Researcher: The target is a bacterial single-stranded DNA-binding protein, possibly just one domain of it.

Target sequence: MGLNRVILTGNLTADPELRYTQTGQARTRFNIAVDRQYRDREGKLQRETTFVPIVVWGPQAESCANYLQKGRMVAVDGRLRIDTFETQEGERRKVVEVVAQRVEFLGPRPEGVEAEEEPIERPGPEPEPEPEEEIPF

Starting minibinder, 66 residues: GPPSPYYLNPKFLEFLEPQADAYEYLVDDAEIYEAHGMTREEWLEELEDYRAAIEEVKAKRAAAAQ

Predicted complex (target, then binder):
Amino acid sequence: MGLNRVILTGNLTADPELRYTQTGQARTRFNIAVDRQYRDREGKLQRETTFVPIVVWGPQAESCANYLQKGRMVAVDGRLRIDTFETQEGERRKVVEVVAQRVEFLGPRPEGVEAEEEPIERPGPEPEPEPEEEIPF
Amino acid sequence: GPPSPYYLNPKFLEFLEPQADAYEYLVDDAEIYEAHGMTREEWLEELEDYRAAIEEVKAKRAAAAQ
């Protein structure tokens, strides 16, 4: 039994991709760019970017897809998943992701967004009508 | 503000290409893709998303080099 926790802040590299599984569970994926600064051996300031794939499940996945877009900053609190496999040439390779427990949206809202209305709203065809009263049950 | 163009960062392809390669190698490894909560078809969709991102980066770099 161990601790597995990753806490990151970064900016989305592209819009999130929301999909639904065959059981109807929402899943959203996006990559974030995580920047850091450090001084090299000569004392010169350097900047490094690490790209991290984020997976979000459930109702929060829908919120991420609705409100996030390329360039938006987020804070991610999640767990690291690494799976190791071996190529036919005997090289060990990894697939990595962070499964978010929580995603917080950072930074300013896009220009023109008001608190009452969401920036992503489905165009309004008339609501799907409820079944008519002639349904027997 | 507008984000920096990640397409020009050399580490972006160095991130994307190994991810796509891993998804391709693991397409028939049900123990792994099921541990990720995915079916084989969903795993393939992830692979195609990574491939599309790689193609977009390469196209944008080629346009910028003109």

Where does the binder sit?

Modeller: Mostly across the target's strands, where the site includes nonpolar F51, P53, F85 and V95 and arginines R19, R27, R29 and R81. None of these binders has been made or tested; all structures and outcomes are computed.

Researcher: The first step is F15M with E46N. Binder F15 rests against target N31, F51 and P53, while E46 forms salt bridges with target R27 and R29. Does this variant outperform the starting baseline at binding?

Modeller: No, it is predicted to underperform by a wide margin. M15 keeps the same neighbours, but N46 trades both salt bridges for a hydrogen bond to target R27. Losing the charge, the aromatic ring or both could be responsible.

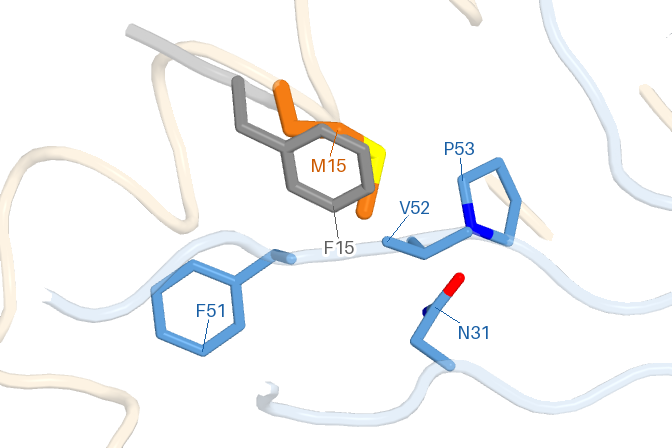
F15M beside target N31, F51 and P53, with the old side chain gray, the new one orange and target residues blue. Each close-up shows one of several predicted models, with close polar atoms joined by dashes; the discussion ignores those that don't recur across predictions.

Researcher: Binder D21 pairs with target R93, and A35 hydrogen-bonds through its backbone to target R81. Is the D21E, A35S variant worth pursuing?

Modeller: Yes, it is predicted to bind better and becomes the baseline. E21 keeps the salt bridge, and S35 adds a side-chain hydrogen bond to target R81. That hydroxyl is a plausible source of the gain, though neither mutation is isolated.

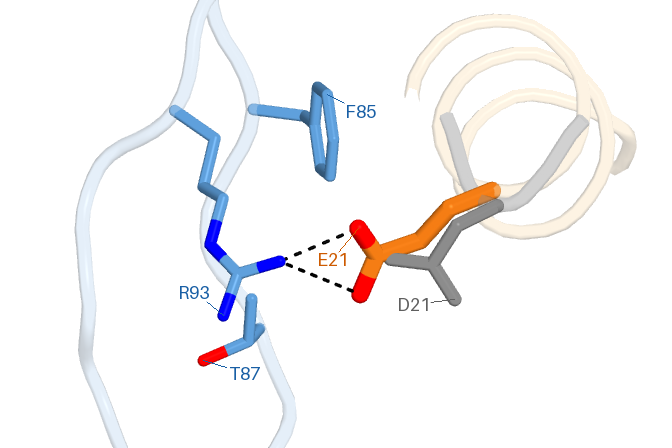
D21E with target F85, T87 and R93.

Researcher: E42D and E46D shorten acids in helix 3. Binder E42 touches target T21 and the backbone of Q22, while E46 bridges to target R27 and R29. Is this predicted to be the better binder?

Modeller: Yes, predicted better, so both carry forward. D42 still touches target T21, D46 keeps its salt bridges, and binder D49 gains one with target R29. Shorter acids may fit this arginine cluster more neatly.

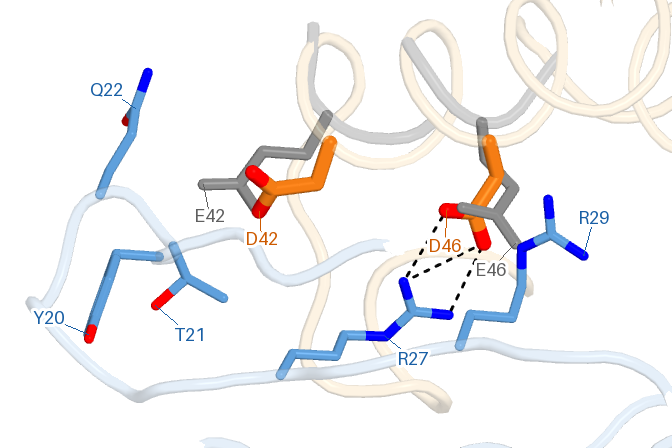
E42D and E46D with target T21, Q22, R27 and R29.

Researcher: In helix 1, binder P18 has no stable target contact, and E21 pairs with target R93. Would P18I with E21S make the binder better?

Modeller: Probably, yes. The prediction improves, making this the baseline. Neither new residue holds a target contact, although binder Y50 gains a hydrogen bond to target N31. Replacing proline may steady the helix, and the salt bridge appears dispensable here.

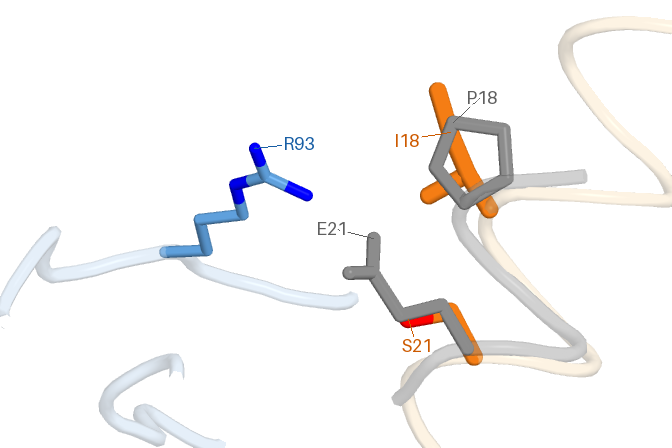
P18I and E21S with target R93.

Researcher: Binder loop residue Y6 lies on target T13, A33 and F51, and Y50 in helix 3 hydrogen-bonds to target R29 and N31. Tell me whether Y6V with Y50L leaves binding better or worse.

Modeller: Neither; predicted binding is about equal, and the baseline stays. V6 still touches target T13 and F51. L50 only grazes target R29, which also loses its salt bridges to binder D46 and D49. The contacts don't explain why this costs so little.

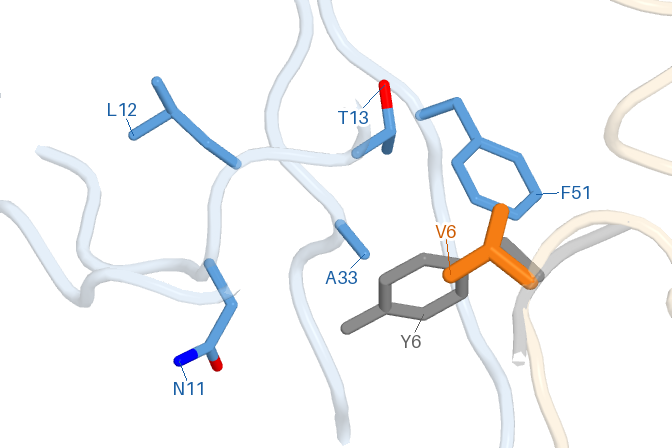
Y6V with target T13, A33 and F51.

Researcher: D46E lengthens the acid paired with target R27 and R29, and Y50E replaces the tyrosine bonded to target R29 and N31. Does this variant outperform the baseline?

Modeller: No, they are predicted to perform alike, so neither mutation is kept. E46 holds both salt bridges and E50 forms one with target R29, while binder D49 loses its own to that arginine. The acids may simply be exchanging roles.

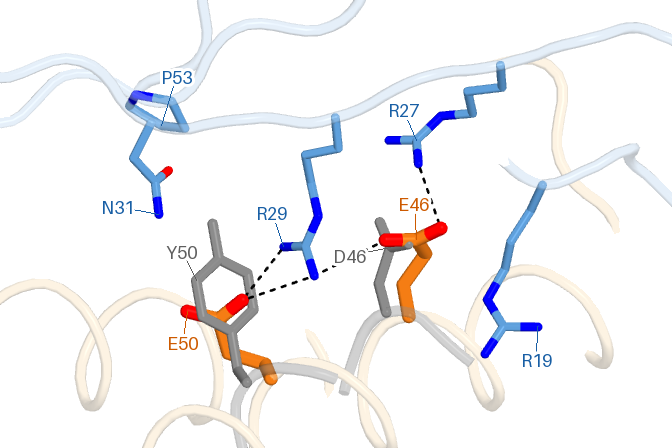
D46E and Y50E with target R27, R29 and N31.

Researcher: Binder F15 sits on target N31, F51 and P53, and A22, further along helix 1, on target F85 and V95. Is F15M with A22W worth pursuing?

Modeller: No, its predicted binding is worse. M15 loses target F51. W22 additionally reaches target D83, but binder Y25 and L26 lose contacts nearby. Tryptophan may crowd its neighbours, or methionine may cover its patch less well than a ring.

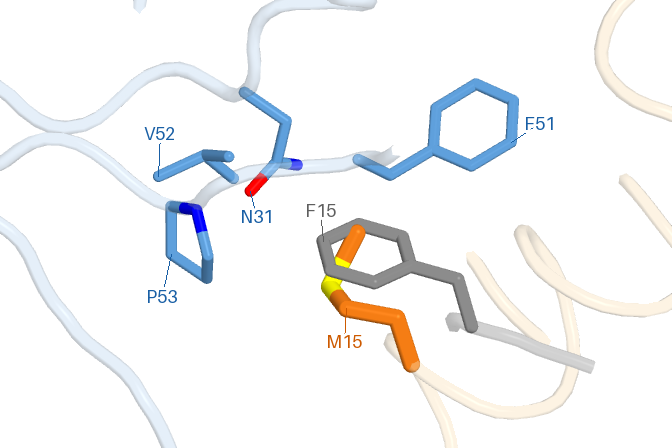
F15M with target N31, F51, V52 and P53.

Researcher: Binder E34 in helix 2 has no stable target contact, and E41 in helix 3 just brushes target Q22. Is the E34N, E41Y variant predicted to be the better binder?

Modeller: No, predicted far worse. The new residues are similarly uninvolved, but binder I32 loses target D83, and binder S35 its backbone bond to target R81. Local contacts offer little explanation; removing negative charge might weaken attraction to this arginine-rich site.

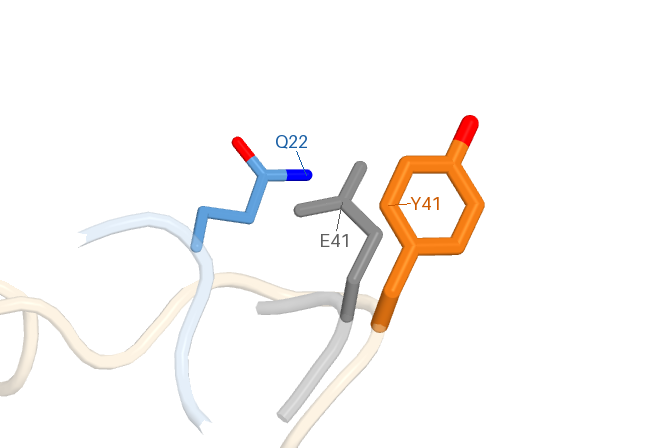
E41Y with target Q22.

Researcher: Binder H36 in helix 2 lies against target R81 and hydrogen-bonds to target D83 and E97. Binder E45 touches target R19. Would H36Q with E45W improve things?

Modeller: Probably not; modelled binding looks worse. W45 still touches target R19, while Q36 bonds to target R81 and loses both acids. Histidine may suit this polar junction better, though W45 also removes a negative charge near an arginine.

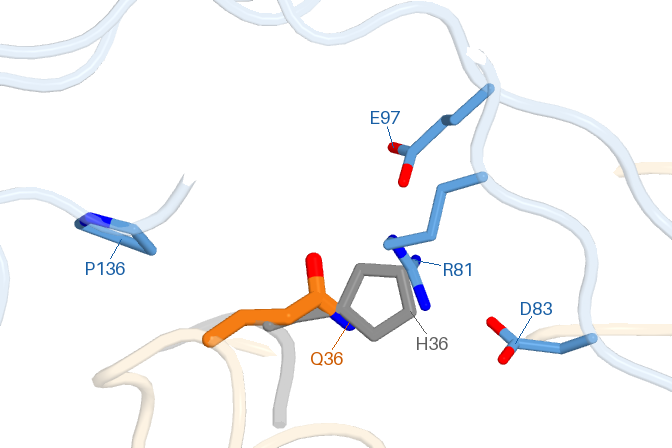
H36Q with target R81, D83 and E97.

Researcher: Binder E41 grazes target Q22, and D42 contacts target T21 and the Q22 backbone. Does E41M with D42P leave binding better or worse?

Modeller: Far worse in the prediction, with no reliable placement from which to read contacts. Proline might disturb helix 3, and the mutations also remove two acids.

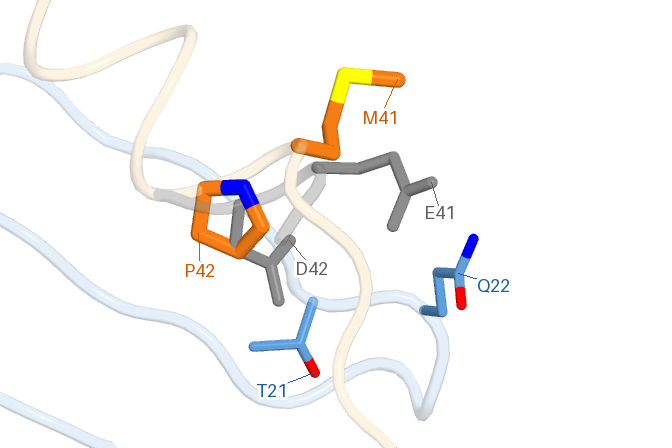
E41M and D42P with target T21 and Q22.

Researcher: F15Y adds a hydroxyl to the ring on target N31, F51 and P53. G37V replaces a loop glycine that skims target T21 and W57. Does this variant outperform the baseline?

Modeller: No, it is predicted to underperform badly, and its position on the target is uncertain. The hydroxyl may be hard to bury, or valine may resist a turn that glycine allows.

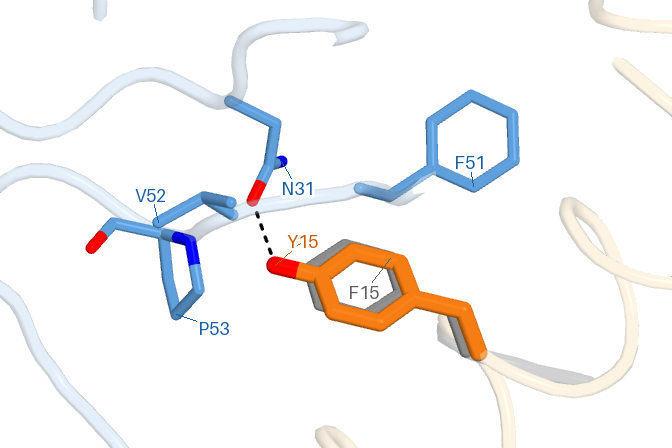
F15Y with target N31, F51 and P53.

Researcher: Now F15Y, at that same patch, comes with L16S. Binder L16 has only glancing contact with target N31. Is this worth pursuing?

Modeller: No, it is expected to bind far worse, again without a dependable pose. The repeat casts suspicion on Y15 but doesn't isolate it, since replacing leucine with serine could weaken helix 1.

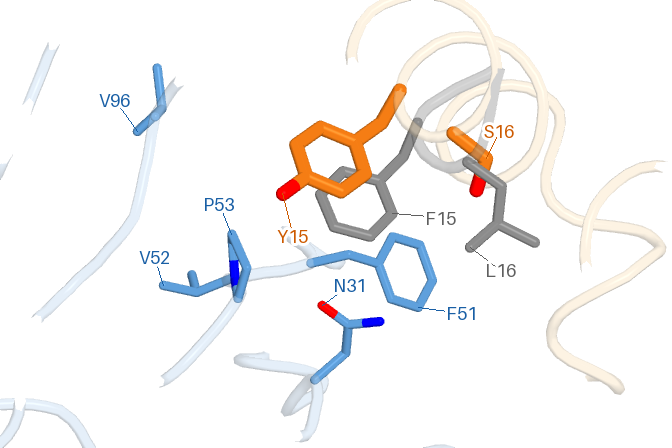
F15Y and L16S with target N31, F51, P53 and V96.

Researcher: This step pairs E34Y with M38E. Binder E34 lacks a steady target partner, and loop residue M38 leans on target R27. Is the variant predicted to be the better binder?

Modeller: No, predicted much worse, even though E38 forms salt bridges with target R27 and R29. Y34 finds no target partner, and binder Y25, I32 and S35 each lose a contact. The new ion pairs may come at the expense of the surrounding fit.

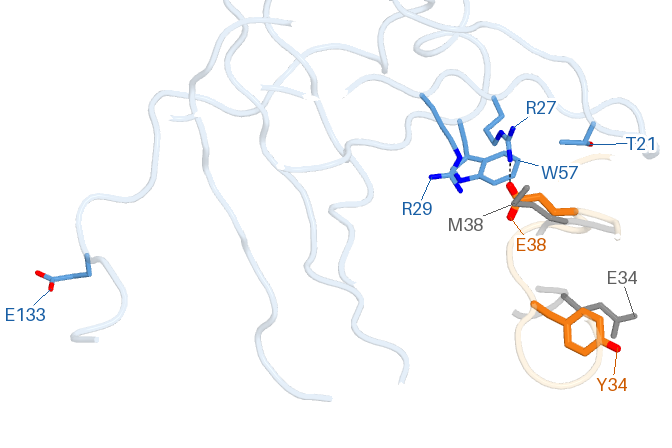
E34Y and M38E with target R27, R29 and W57.

Researcher: Binder Y6 touches target T13, A33 and F51, and H36 bonds to target D83 and E97. Would Y6F with H36F make the binder better?

Modeller: Probably not; the prediction looks worse. F6 loses target F51. F36 nestles against target R81, D83, V95 and E97 but cannot make histidine's hydrogen bonds. As with H36Q, losing the bonds to those acids may matter.

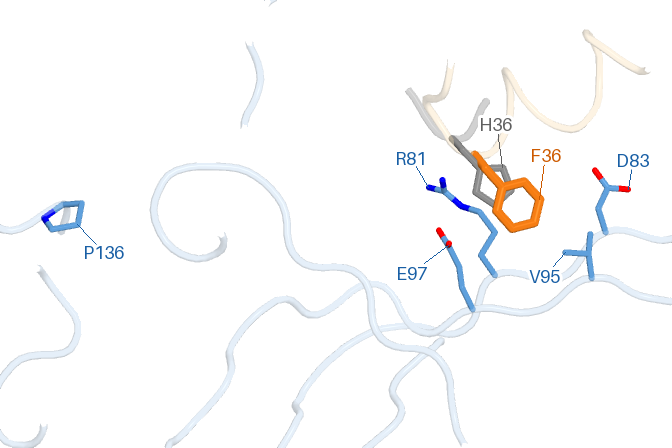
H36F with target R81, D83, V95 and E97.

Researcher: Binder K11 in helix 1 lightly contacts target E48, T49 and F51, and D46 pairs with target R27 and R29. Tell me whether K11I with D46W binds better or worse.

Modeller: Much worse, as computed, and the complex is too uncertain to assign contacts. A bulky neutral ring cannot replace the salt bridges, a reading consistent with E46N, though K11I may contribute.

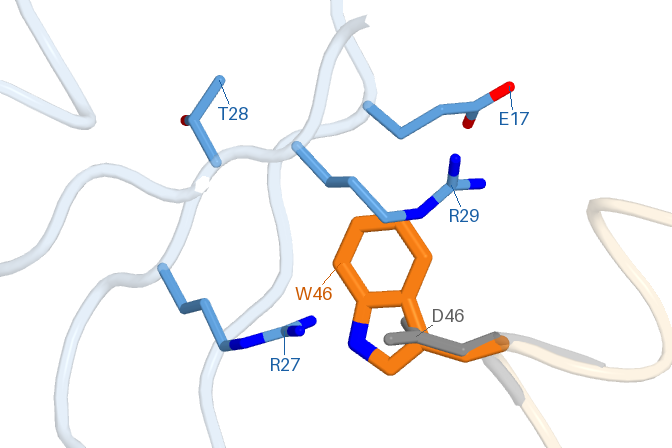
D46W, laid onto the earlier design's pose, with target E17, R27 and R29.

Researcher: Binder D49 bridges to target R19 and R29 but sits near the like-charged target E17. Binder E34 has no regular contact. Does E34H with D49F outperform the baseline?

Modeller: No, it is predicted to underperform. F49 lies against target E17 and R29, and H34 stays unengaged. Relieving the repulsion probably doesn't repay the lost salt bridges and negative charge.

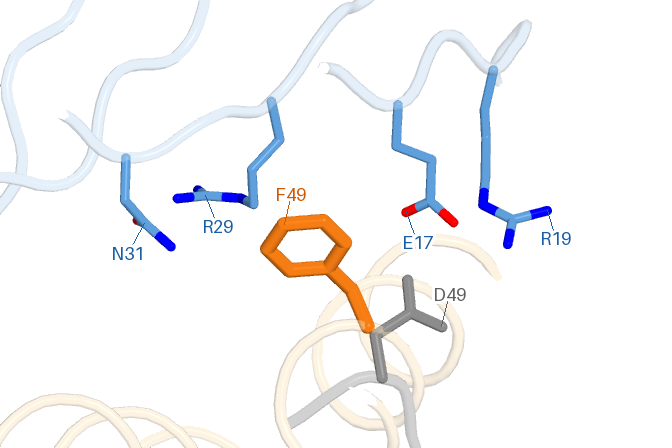
D49F with target E17, R19 and R29.

Researcher: Binder M38 rests on target R27, and Y50 bonds to target R29 and N31. Is M38Q with Y50H worth pursuing?

Modeller: No, modelled binding is worse. Q38 hydrogen-bonds to target R27, and H50 keeps target R29 but loses N31. Since other Y50 replacements are tolerated in their pairings, losing the nonpolar methionine is the likelier cause, though unproven.

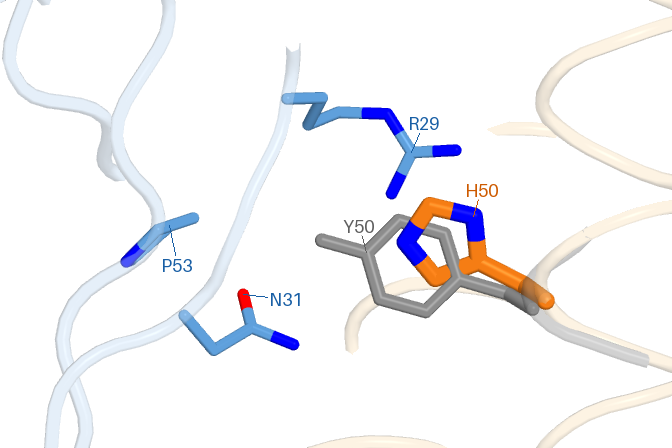
Y50H with target R29, N31 and P53.

Researcher: Binder L26 in helix 1 touches target F85, while E34 has no lasting contact. Is L26P with E34Q predicted to be the better binder?

Modeller: No, predicted far worse. Q34 stays unengaged and P26 still touches target F85, but binder A22, Y25 and I32 lose contacts. Proline may distort the helix, although every variant replacing E34 also falls behind.

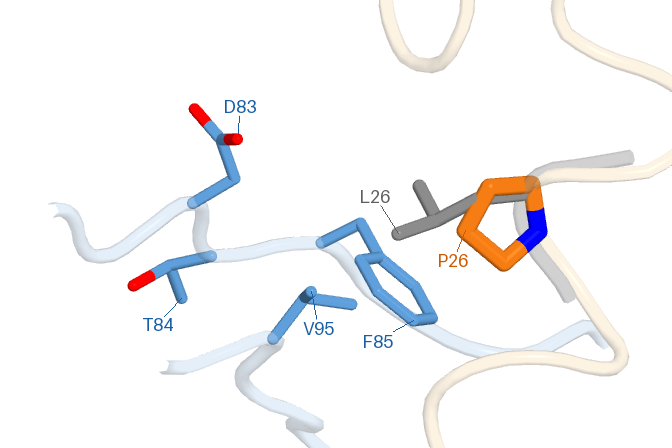
L26P with target D83, F85 and V95.

Researcher: Which design is best overall?

Modeller: The baseline from step four, predicted to bind far better than the start. Its net mutations are P18I, D21S, A35S, E42D and E46D.

Final sequence: GPPSPYYLNPKFLEFLEIQASAYEYLVDDAEIYESHGMTREDWLEDLEDYRAAIEEVKAKRAAAAQ

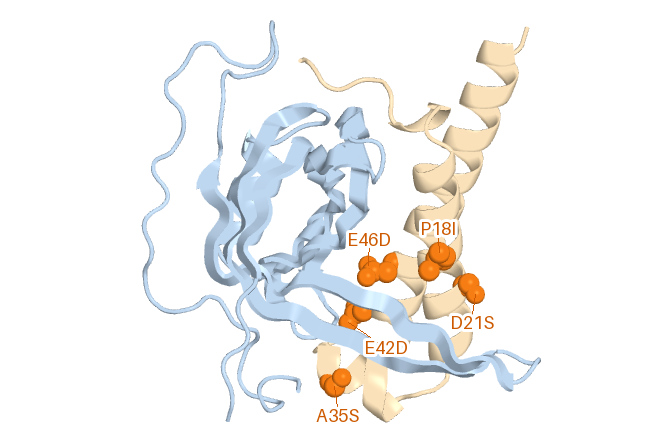
The final complex, with the target pale blue, the binder pale orange and side chains that differ from the start as orange spheres.

Researcher: What does this target want from a binder?

Modeller: The predictions favor nonpolar contacts along helix 1: binder F12 and F15 on target F51, and binder A22, Y25 and L26 around target F85. In helix 2 they favor hydrogen bonding, from binder S35 to target R81 and from binder H36 to target D83 and E97. In helix 3 they favor short acids, with binder D42 by target T21, and binder D46 and D49 facing the cluster of target R19, R27 and R29. Binder positions 6, 21 and 50 look more forgiving.

Because the mutations come in pairs, individual preferences remain inferences. Still, the predictions argue against prolines in the binder's helices, tryptophan at 22, neutral residues at 46 or 49, and replacing F15, H36, G37 or M38. They also favor keeping binder E34 and E41, acids that may help despite making little direct contact with the target.